Client: What chemical problem does this site on the MmcQ/YjbR family DNA-binding protein from Carnobacterium pose?

Consultant: It mixes aromatic and aliphatic side chains with lysines and acidic residues, across strands and loops. A binder has to cover the greasy parts without stranding charged or polar groups away from water. The structures and outcomes we discuss are all computed, not measured.

Client: The target sequence is: MNIASRQAFLTAEGKKLAGAKVALKEEWGSMAFTVGDKLYALMGENKDGKEIITVKGLPEDNERLREDFHSVTYGYYMNKTHWISIDLSTTELEDGHILVLLKKSYHLIVEKLPKKIQKELQNTKEMN

My starting binder, a nanobody numbered sequentially along its chain, is: EVQLVESGGGLVQAGGSLRLSCVASGINIADTMLAWYRQPPGNERDWVATITPGKTGYADSVKGRFTVSRDNAKNTLYLQMNSLEPEDTATYYCWDVEDQIWGQGTLVTVSS

Folding the sequences together gives this model.
């Protein structure tokens, strides 16, 4: 797998989600995926130089993913219960699976936004 | 519920020092990225410093003068500010990357 191509894919797909922004945060050294000014993913290098994407998930799902996949670890820089990091060099998870996890993170964040914001995002008809 | 409470601001003479504190509740600061930002009067918030479990980063305007640190046992983030300049006058906020939340801020005024 080409990590750069995977990063480009996730960036492009992340931008397509309603109200989503994907931008480099130089002060963090990471690509930030936000909706409603809340982070739903963070993509960049960990302390070991591995390219990762960190996403939010349900605690039970996160635990299962870490048990099932060597490429899935505790969320870097984040709460270890609610976030996981996926090594983007993985051959254990396909791009489609990583995208499903990215979209799940987006939806978990959106449901915590103010109801007014949620209604505005629904009017774009890109929330699933 | 996550809360961040800043303290330690005040009036200080140019060249002086001040230490800000940010007490966190509802999160474990040992494992997260935390930051200090500041908002000068009439201006937007500017990044000041970031601390992660493994490293720190600083804005060019504060390098060598400001030090960010944490006390995990007290769940508290610190900003040590030395050699203060009038341009450092601002409301200082701590910030939590995970929840994208701010504290209420603490005002620092540096007089010439």
């Amino acid at each position: 797998m080409n990590i750069a191509s995977r990063q480009a894919f996730l960036t492009a797909e992340g931008k397509k989600l309603a109200g989503a922004k994907v931008a480099l945060k130089e002060e963090w050294g990471s690509m930030a995926f936000t909706v409603g000014d809340k982070l739903y993913a963070l993509m960049g290098e960990n302390k070991d130089g591995k390219e990762i994407i960190t996403v939010k998930g349900l605690p039970e799902d996160n635990e299962r993913l870490r048990e099932d996949f060597h490429s899935v670890t505790y969320g870097y820089y984040m709460n270890k219960t609610h976030w996981i990091s996926i090594d983007l060099s993985t051959t254990e998870l396909e791009d489609g699976h990583i995208l499903v996890l990215l979209k799940k993170s987006y939806h978990l964040i959106v449901e915590k936004l103010p109801k007014k914001i949620q209604k505005e995002l629904q009017n774009t008809k890109e929330m699933n | 519920e996550v809360q961040l409470v800043e303290s330690g601001g005040g009036l200080v003479q140019a060249g002086g020092s001040l230490r800000l504190s940010c007490v966190a509740s509802g999160i474990n600061i040992a494992d997260t990225m935390l930051a200090w930002y500041r908002q000068p009067p009439g201006n937007e918030r500017d990044w000041v410093a970031t601390i992660t479990p493994g490293k720190t980063g600083y804005a060019d305007s504060v390098k060598g003068r400001f030090t960010v640190s944490r006390d995990n046992a007290k769940n508290t983030l610190y900003l040590q500010m030395n050699s203060l300049e009038p341009e450092d006058t601002a409301t200082y906020y701590c910030w939590d990357v995970e929840d994208q939340i701010w504290g209420q801020g603490t005002l620092v005024t540096v007089s010439s």

What's Q100W, in CDR3, likely to do to binding?

Consultant: Likely diminish it. The binder's Gln100 rests against the target's Lys38 and Leu39. With tryptophan there, this variant has no reliably predicted placement, so the cause is unclear. The starting design remains our baseline, the best so far.

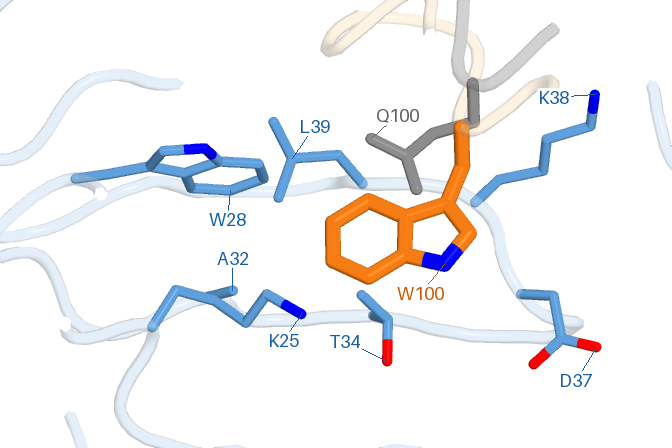
Q100W near the target's Trp28, Lys38 and Leu39, with the old side chain gray, the new one orange and target residues blue. These views use one predicted model apiece and draw its polar contacts as dashes; the text goes by what most predictions agree on, which may be fewer bonds.

Client: Does the E98Q variant still hold onto the target as well as before?

Consultant: No, it is predicted to hold on less well. Glu98 in CDR3 touches the target's Met78, Asn79 and Trp83, hydrogen bonding to Trp83 and the Asn79 backbone. Glutamine keeps the shape and drops the charge, but the modelled complex becomes uncertain and offers no explanation.

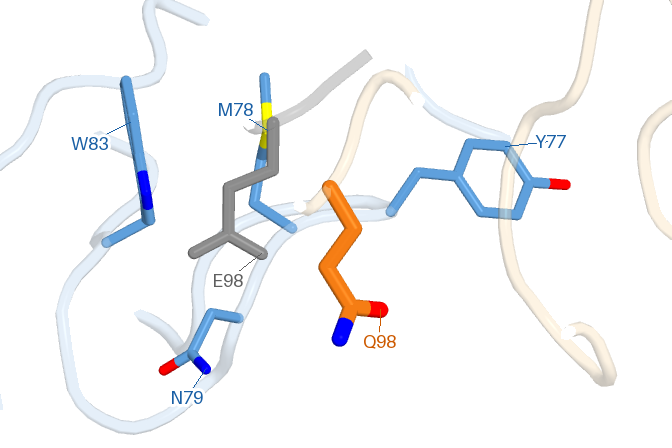
E98Q with the target's Met78, Asn79 and Trp83.

Client: Would the G54D variant outcompete the baseline for the target?

Consultant: Plausibly not; they look evenly matched. Gly54 in CDR2 has no consistent contact, whereas aspartate meets the target's Tyr77 and hydrogen bonds to it. The cost of taking water from a carboxylate may offset that gain. The baseline stays.

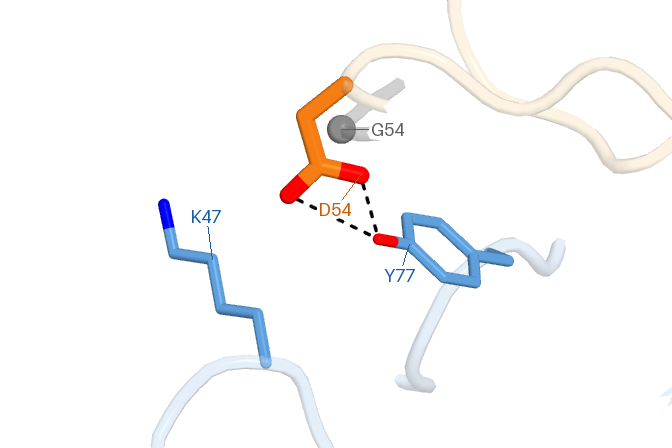
G54D with the target's Lys47 and Tyr77.

Client: Does T32Y impair binding?

Consultant: No; predicted binding is left intact. Thr32 in CDR1 hydrogen bonds to the backbone of the target's Tyr77. Tyrosine instead lies against Met78 and Asn79 and bonds to the Asn79 backbone. It looks like an even trade, and is not carried forward.

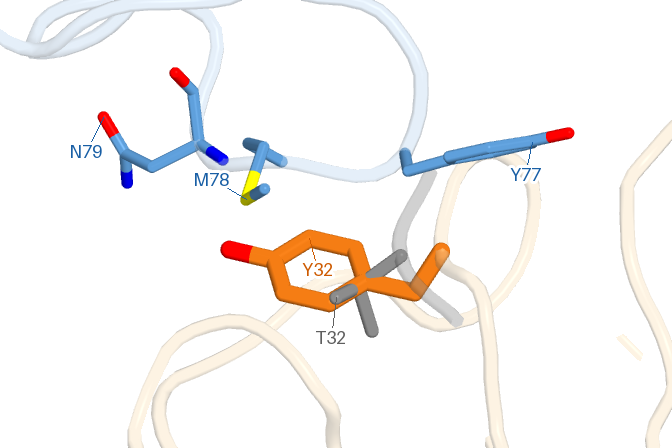
T32Y with the target's Tyr77, Met78 and Asn79.

Client: What's P53A likely to do to binding?

Consultant: Likely weaken it. Pro53 in CDR2 sits against the target's Tyr77, and with alanine the binder finds no dependable position. Proline both stiffens a loop and pairs well with aromatic rings, so either property may be missed.

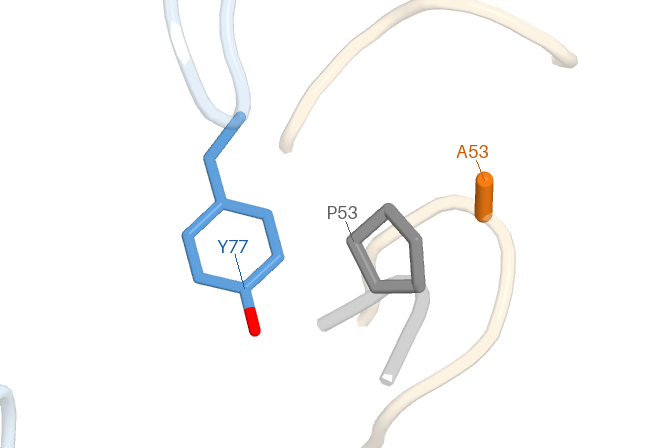
P53A with the target's Tyr77.

Client: Does the W95Y variant hold on as well as the baseline?

Consultant: No, its predicted grip is weaker. The binder's Trp95, in CDR3, leans on the target's Trp28. Tyrosine leaves the docking unsettled, perhaps because its smaller, more polar ring covers that indole less well.

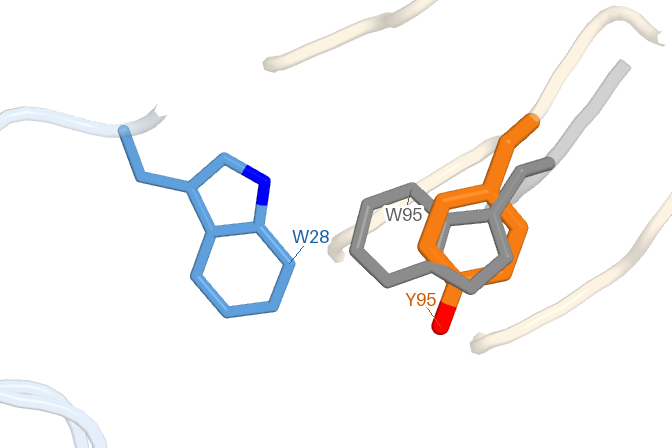
W95Y with the target's Trp28.

Client: Would the V97Y variant outcompete the baseline?

Consultant: No, plausibly it would lose. Val97 in CDR3 touches both Trp28 and Met78 of the target. No clear binding arrangement emerges with tyrosine, which may be too bulky for a space that suits compact valine.

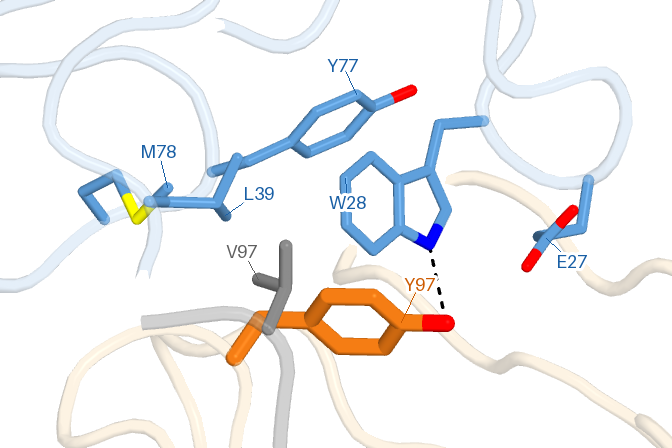
V97Y with the target's Trp28, Tyr77 and Met78.

Client: Does T32L/G54D/E98Q impair binding?

Consultant: No, it is predicted to improve binding, and becomes the baseline. Leu32 gives up threonine's backbone hydrogen bond for a nonpolar contact with the target's Met78. Asp54, where glycine had no steady partner, reaches the target's Lys47 and hydrogen bonds to Tyr76. Gln98 keeps the contacts glutamate made. Alone, G54D is neutral and E98Q unfavorable, but T32L is never isolated, so the credit belongs to the combination.

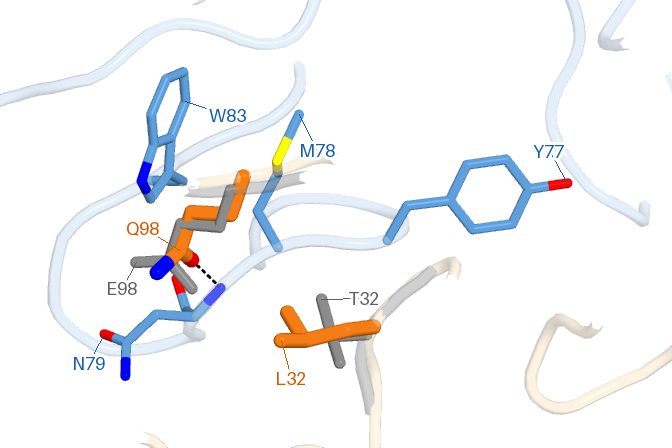
T32L and E98Q with the target's Tyr77, Met78, Asn79 and Trp83.

Client: What's M33T likely to do to binding?

Consultant: Likely diminish it greatly. Met33 in CDR1 touches the target's Trp28 and Tyr77, and its backbone hydrogen bonds to that of Tyr77. With threonine, the complex cannot be modelled with any certainty. A short side chain that branches beside the backbone may lack the reach needed here.

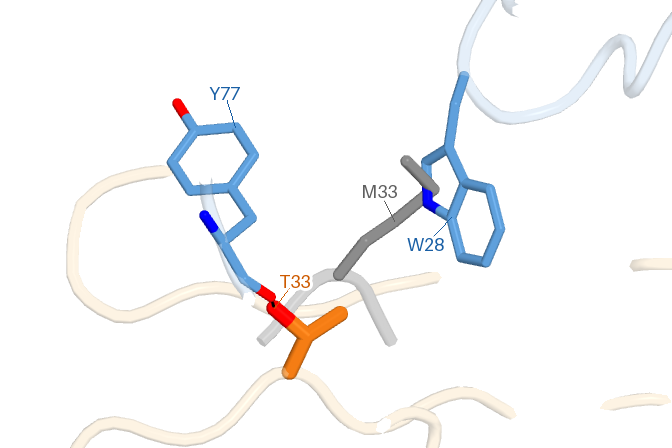
M33T with the target's Trp28 and Tyr77.

Client: Does the D31P/Q100N/I101L variant hold on as well as the baseline?

Consultant: No, it is expected to hold on less well. Asp31 in CDR1 lies against the target's Lys80, whereas proline only grazes Tyr77, Met78 and Lys80. Asn100 keeps the target's Lys38 and gains a hydrogen bond to the Asp37 backbone, but loses Leu39. Leu101 lacks even isoleucine's faint contact with Lys38. Thinner packing may be responsible, though no single substitution can be blamed.

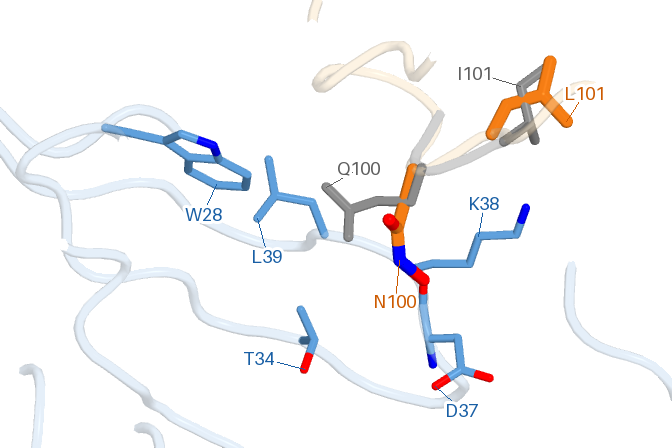
Q100N and I101L with the target's Asp37, Lys38 and Leu39.

Client: Would the M33Q variant outcompete the baseline?

Consultant: Yes, plausibly it would, so it becomes the baseline. Gln33 stays against the target's Tyr77, though methionine's Trp28 contact and backbone bond drop out, and the binder's Val97 leaves Met78. In exchange, the binder's Thr52 and Asp54 both hydrogen bond to Tyr77, and Asp54 also rests against it. Glutamine has roughly methionine's reach with a polar tip, which may favor this network around the tyrosine.

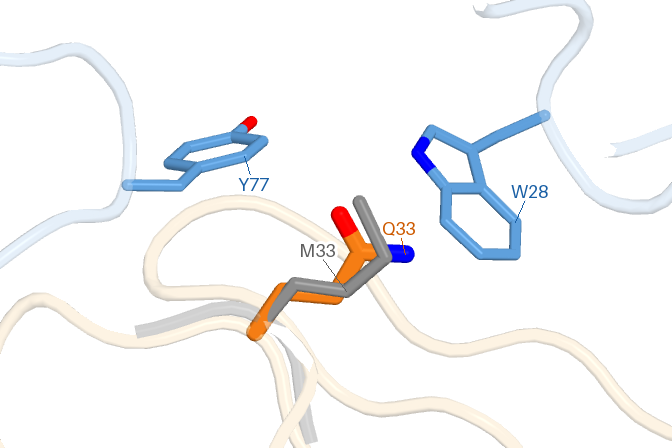
M33Q with the target's Trp28 and Tyr77.

Client: Does I101R impair binding?

Consultant: Yes, predicted binding is impaired. Ile101 in CDR3 only brushes the target's Lys38, and arginine brings a second positive charge close to it. That repulsion seems to outweigh a new salt bridge between the binder's Asp54 and the target's Lys47.

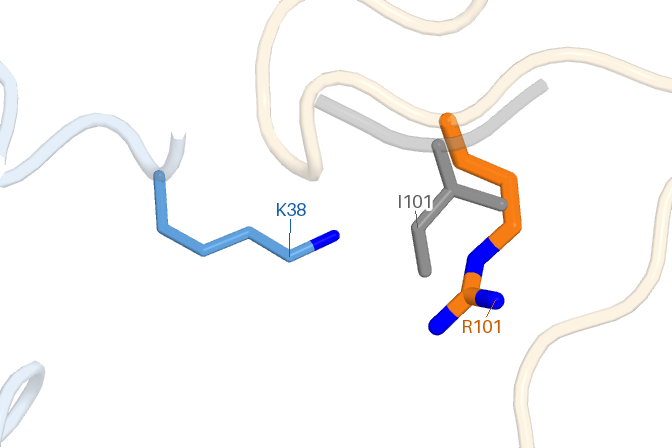
I101R with the target's Lys38.

Client: What's Q100E likely to do to binding?

Consultant: Likely diminish it sharply. The binder's Gln100 touches the target's Lys38 and Leu39, and glutamate yields no trustworthy complex. The lysine might seem an inviting partner, but the target's Asp37 is next door, and a carboxylate is costly to bury beside leucine. Either could contribute.

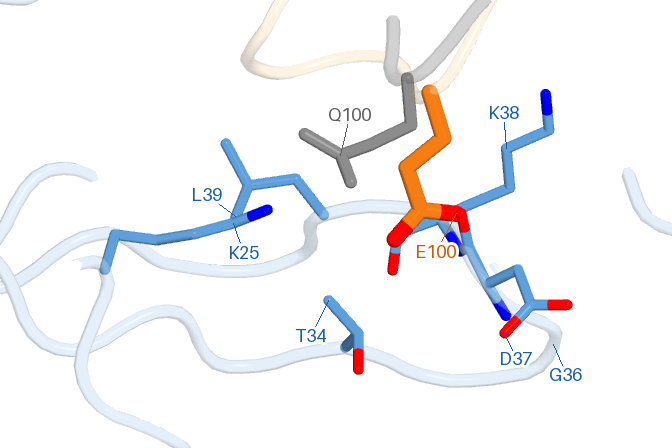
Q100E laid onto the earlier design's pose, with the target's Asp37, Lys38 and Leu39.

Client: Does the L32R variant hold on as well as the baseline?

Consultant: No, it is predicted to hold on far less well. The binder's Leu32 sits against the target's Met78, and arginine leaves its placement in doubt. Threonine, tyrosine and leucine are all accommodated at this position, which suggests that charge or length is the difficulty.

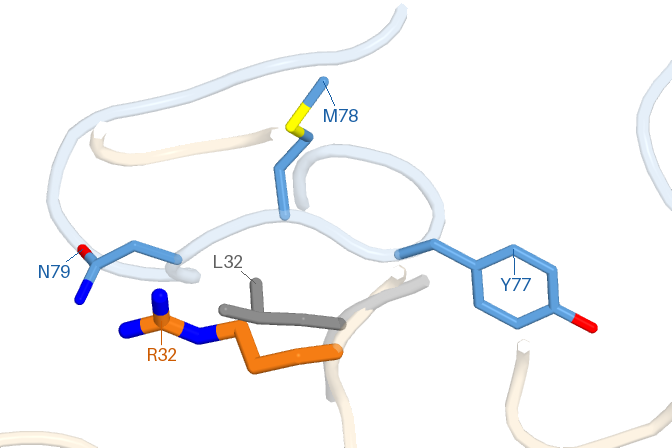
L32R with the target's Tyr77, Met78 and Asn79.

Client: Would the D54Q variant outcompete the baseline?

Consultant: No, plausibly it would lose by a wide margin. The binder's Asp54 touches the target's Lys47 and Tyr77 and hydrogen bonds to the tyrosine. Longer, neutral glutamine gives no settled arrangement. Since aspartate is no better than glycine in the starting design, its value may depend on this baseline's network, or glutamine may simply fit badly.

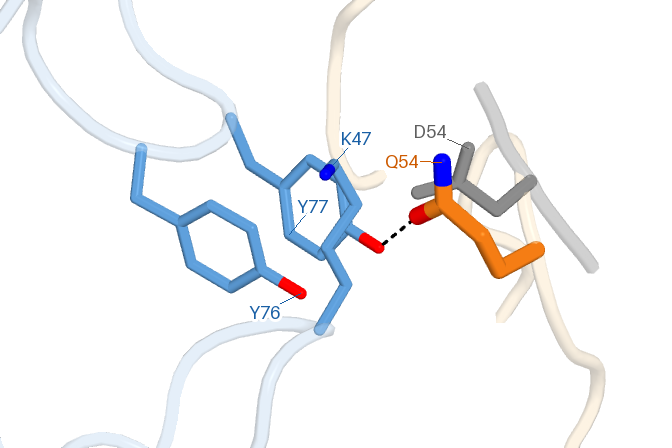
D54Q with the target's Lys47, Tyr76 and Tyr77.

Client: Does T52D/D54A/Q100L impair binding?

Consultant: Yes, severely, by the prediction. It replaces both CDR2 residues that hydrogen bond to the target's Tyr77, along with the glutamine beside Lys38 and Leu39. No convincing complex results. Disturbing the tyrosine's partners is a reasonable suspect, but the three effects cannot be separated.

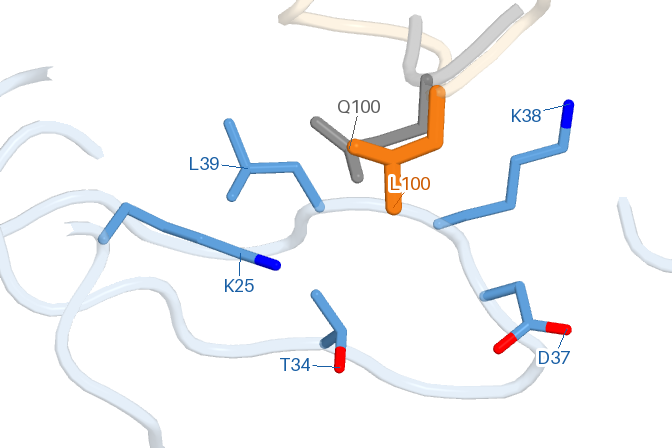
Q100L with the target's Thr34, Lys38 and Leu39.

Client: What's Q100W likely to do to binding on the present baseline?

Consultant: Likely enhance it greatly, and this becomes the baseline. Glutamine reaches only the target's Lys38 and Leu39. Tryptophan keeps both and adds Lys25, Trp28, Ala32, Thr34 and Asp37. Its broad indole suits a surface of nonpolar groups and the hydrocarbon stems of lysines. The same substitution is unfavorable in the starting design, so the intervening changes may position the binder to use this patch.

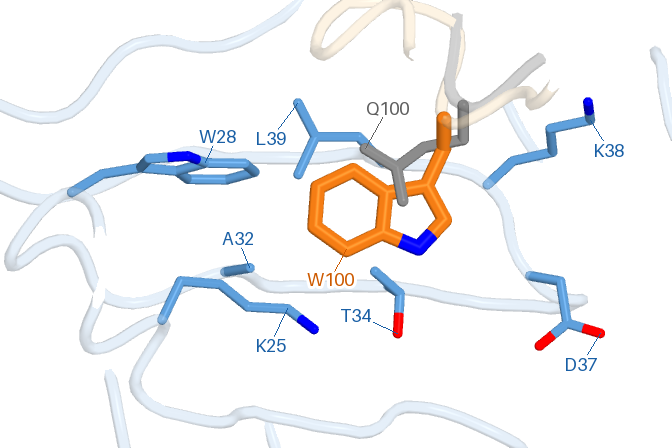
Q100W with the target's Lys25, Trp28, Ala32, Thr34, Asp37, Lys38 and Leu39.

Client: Does the T52D/W100Y/I101A variant hold on as well as that baseline?

Consultant: No, its expected hold is much weaker, with no reliable placement. The binder swaps Thr52, a hydrogen bond partner of the target's Tyr77, for a charged residue, shrinks the ring covering the Leu39 patch, and trims Ile101 near Lys38. T52D appears in both triple variants that fare this badly, but never alone, so its role is unresolved.

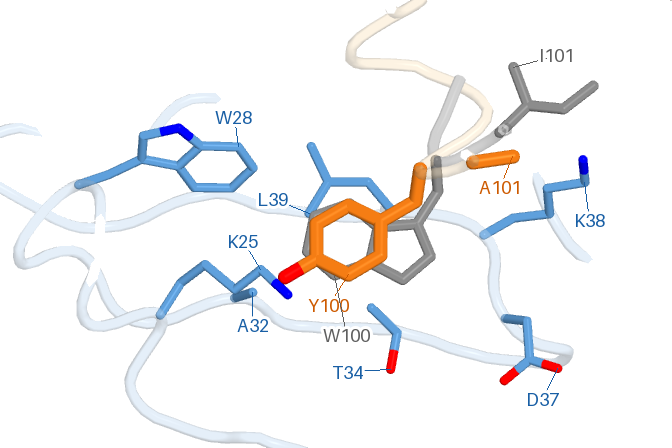
W100Y and I101A with the target's Trp28, Lys38 and Leu39.

Client: Would the Q33L variant outcompete the baseline?

Consultant: No, plausibly it would lose. In this baseline, the binder's Gln33 touches the target's Tyr77 and again shares a backbone hydrogen bond with it. Leucine keeps the contact and adds Trp28, but that bond disappears, as do the bonds from the binder's Thr52 and Asp54 to Tyr77 and Asp54's packing against it. As with methionine, touching Trp28 seems worth less than the polar network.

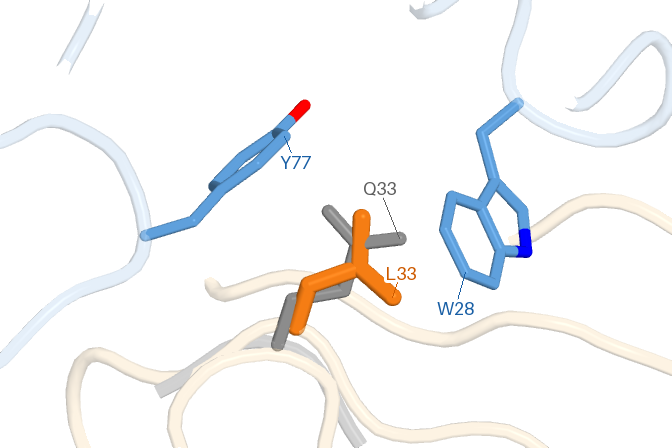
Q33L with the target's Trp28 and Tyr77.

Client: Which design is best overall?

Consultant: The one carrying T32L/M33Q/G54D/E98Q/Q100W. It has a confidently modelled interface and is predicted to bind far better than the start. Its sequence is: EVQLVESGGGLVQAGGSLRLSCVASGINIADLQLAWYRQPPGNERDWVATITPDKTGYADSVKGRFTVSRDNAKNTLYLQMNSLEPEDTATYYCWDVQDWIWGQGTLVTVSS

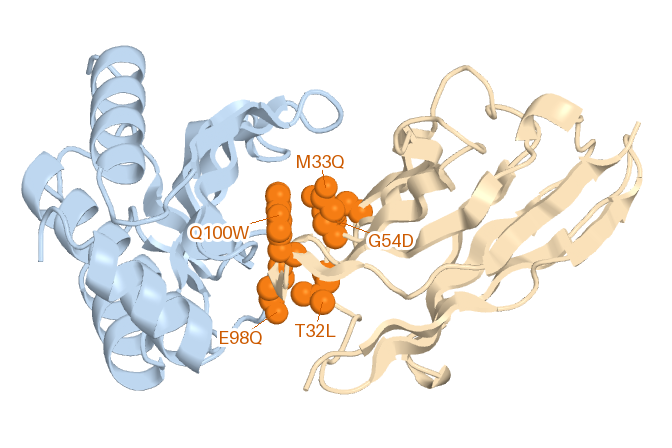
The whole final complex, with the target pale blue, the binder pale orange and side chains that differ from the start as orange spheres.

Client: So what does this target want from a binder?

Consultant: The predictions favor two anchors. One surrounds the target's Tyr77 with a long polar Gln33, a rigid Pro53, and hydrogen bonds from Thr52 and Asp54, which also forms a salt bridge with the target's Lys47. The other, once the earlier substitutions are present, is a broad Trp100 over the patch around the target's Lys38 and Leu39.

In support, they favor the binder's large Trp95 and compact Val97 against the target's Trp28, and uncharged Leu32 against Met78. The binder's Gln98 meets Trp83 and bonds to the Asn79 backbone, while framework Tyr37 and Trp47 engage the target's Glu27.

On the binder, they argue against arginine at 32 or 101, threonine or leucine at 33, alanine at 53, glutamine at 54, tyrosine at 95 or 97, and glutamate at 100. They also favor judging each substitution in context, since one that loses on one baseline can win on another.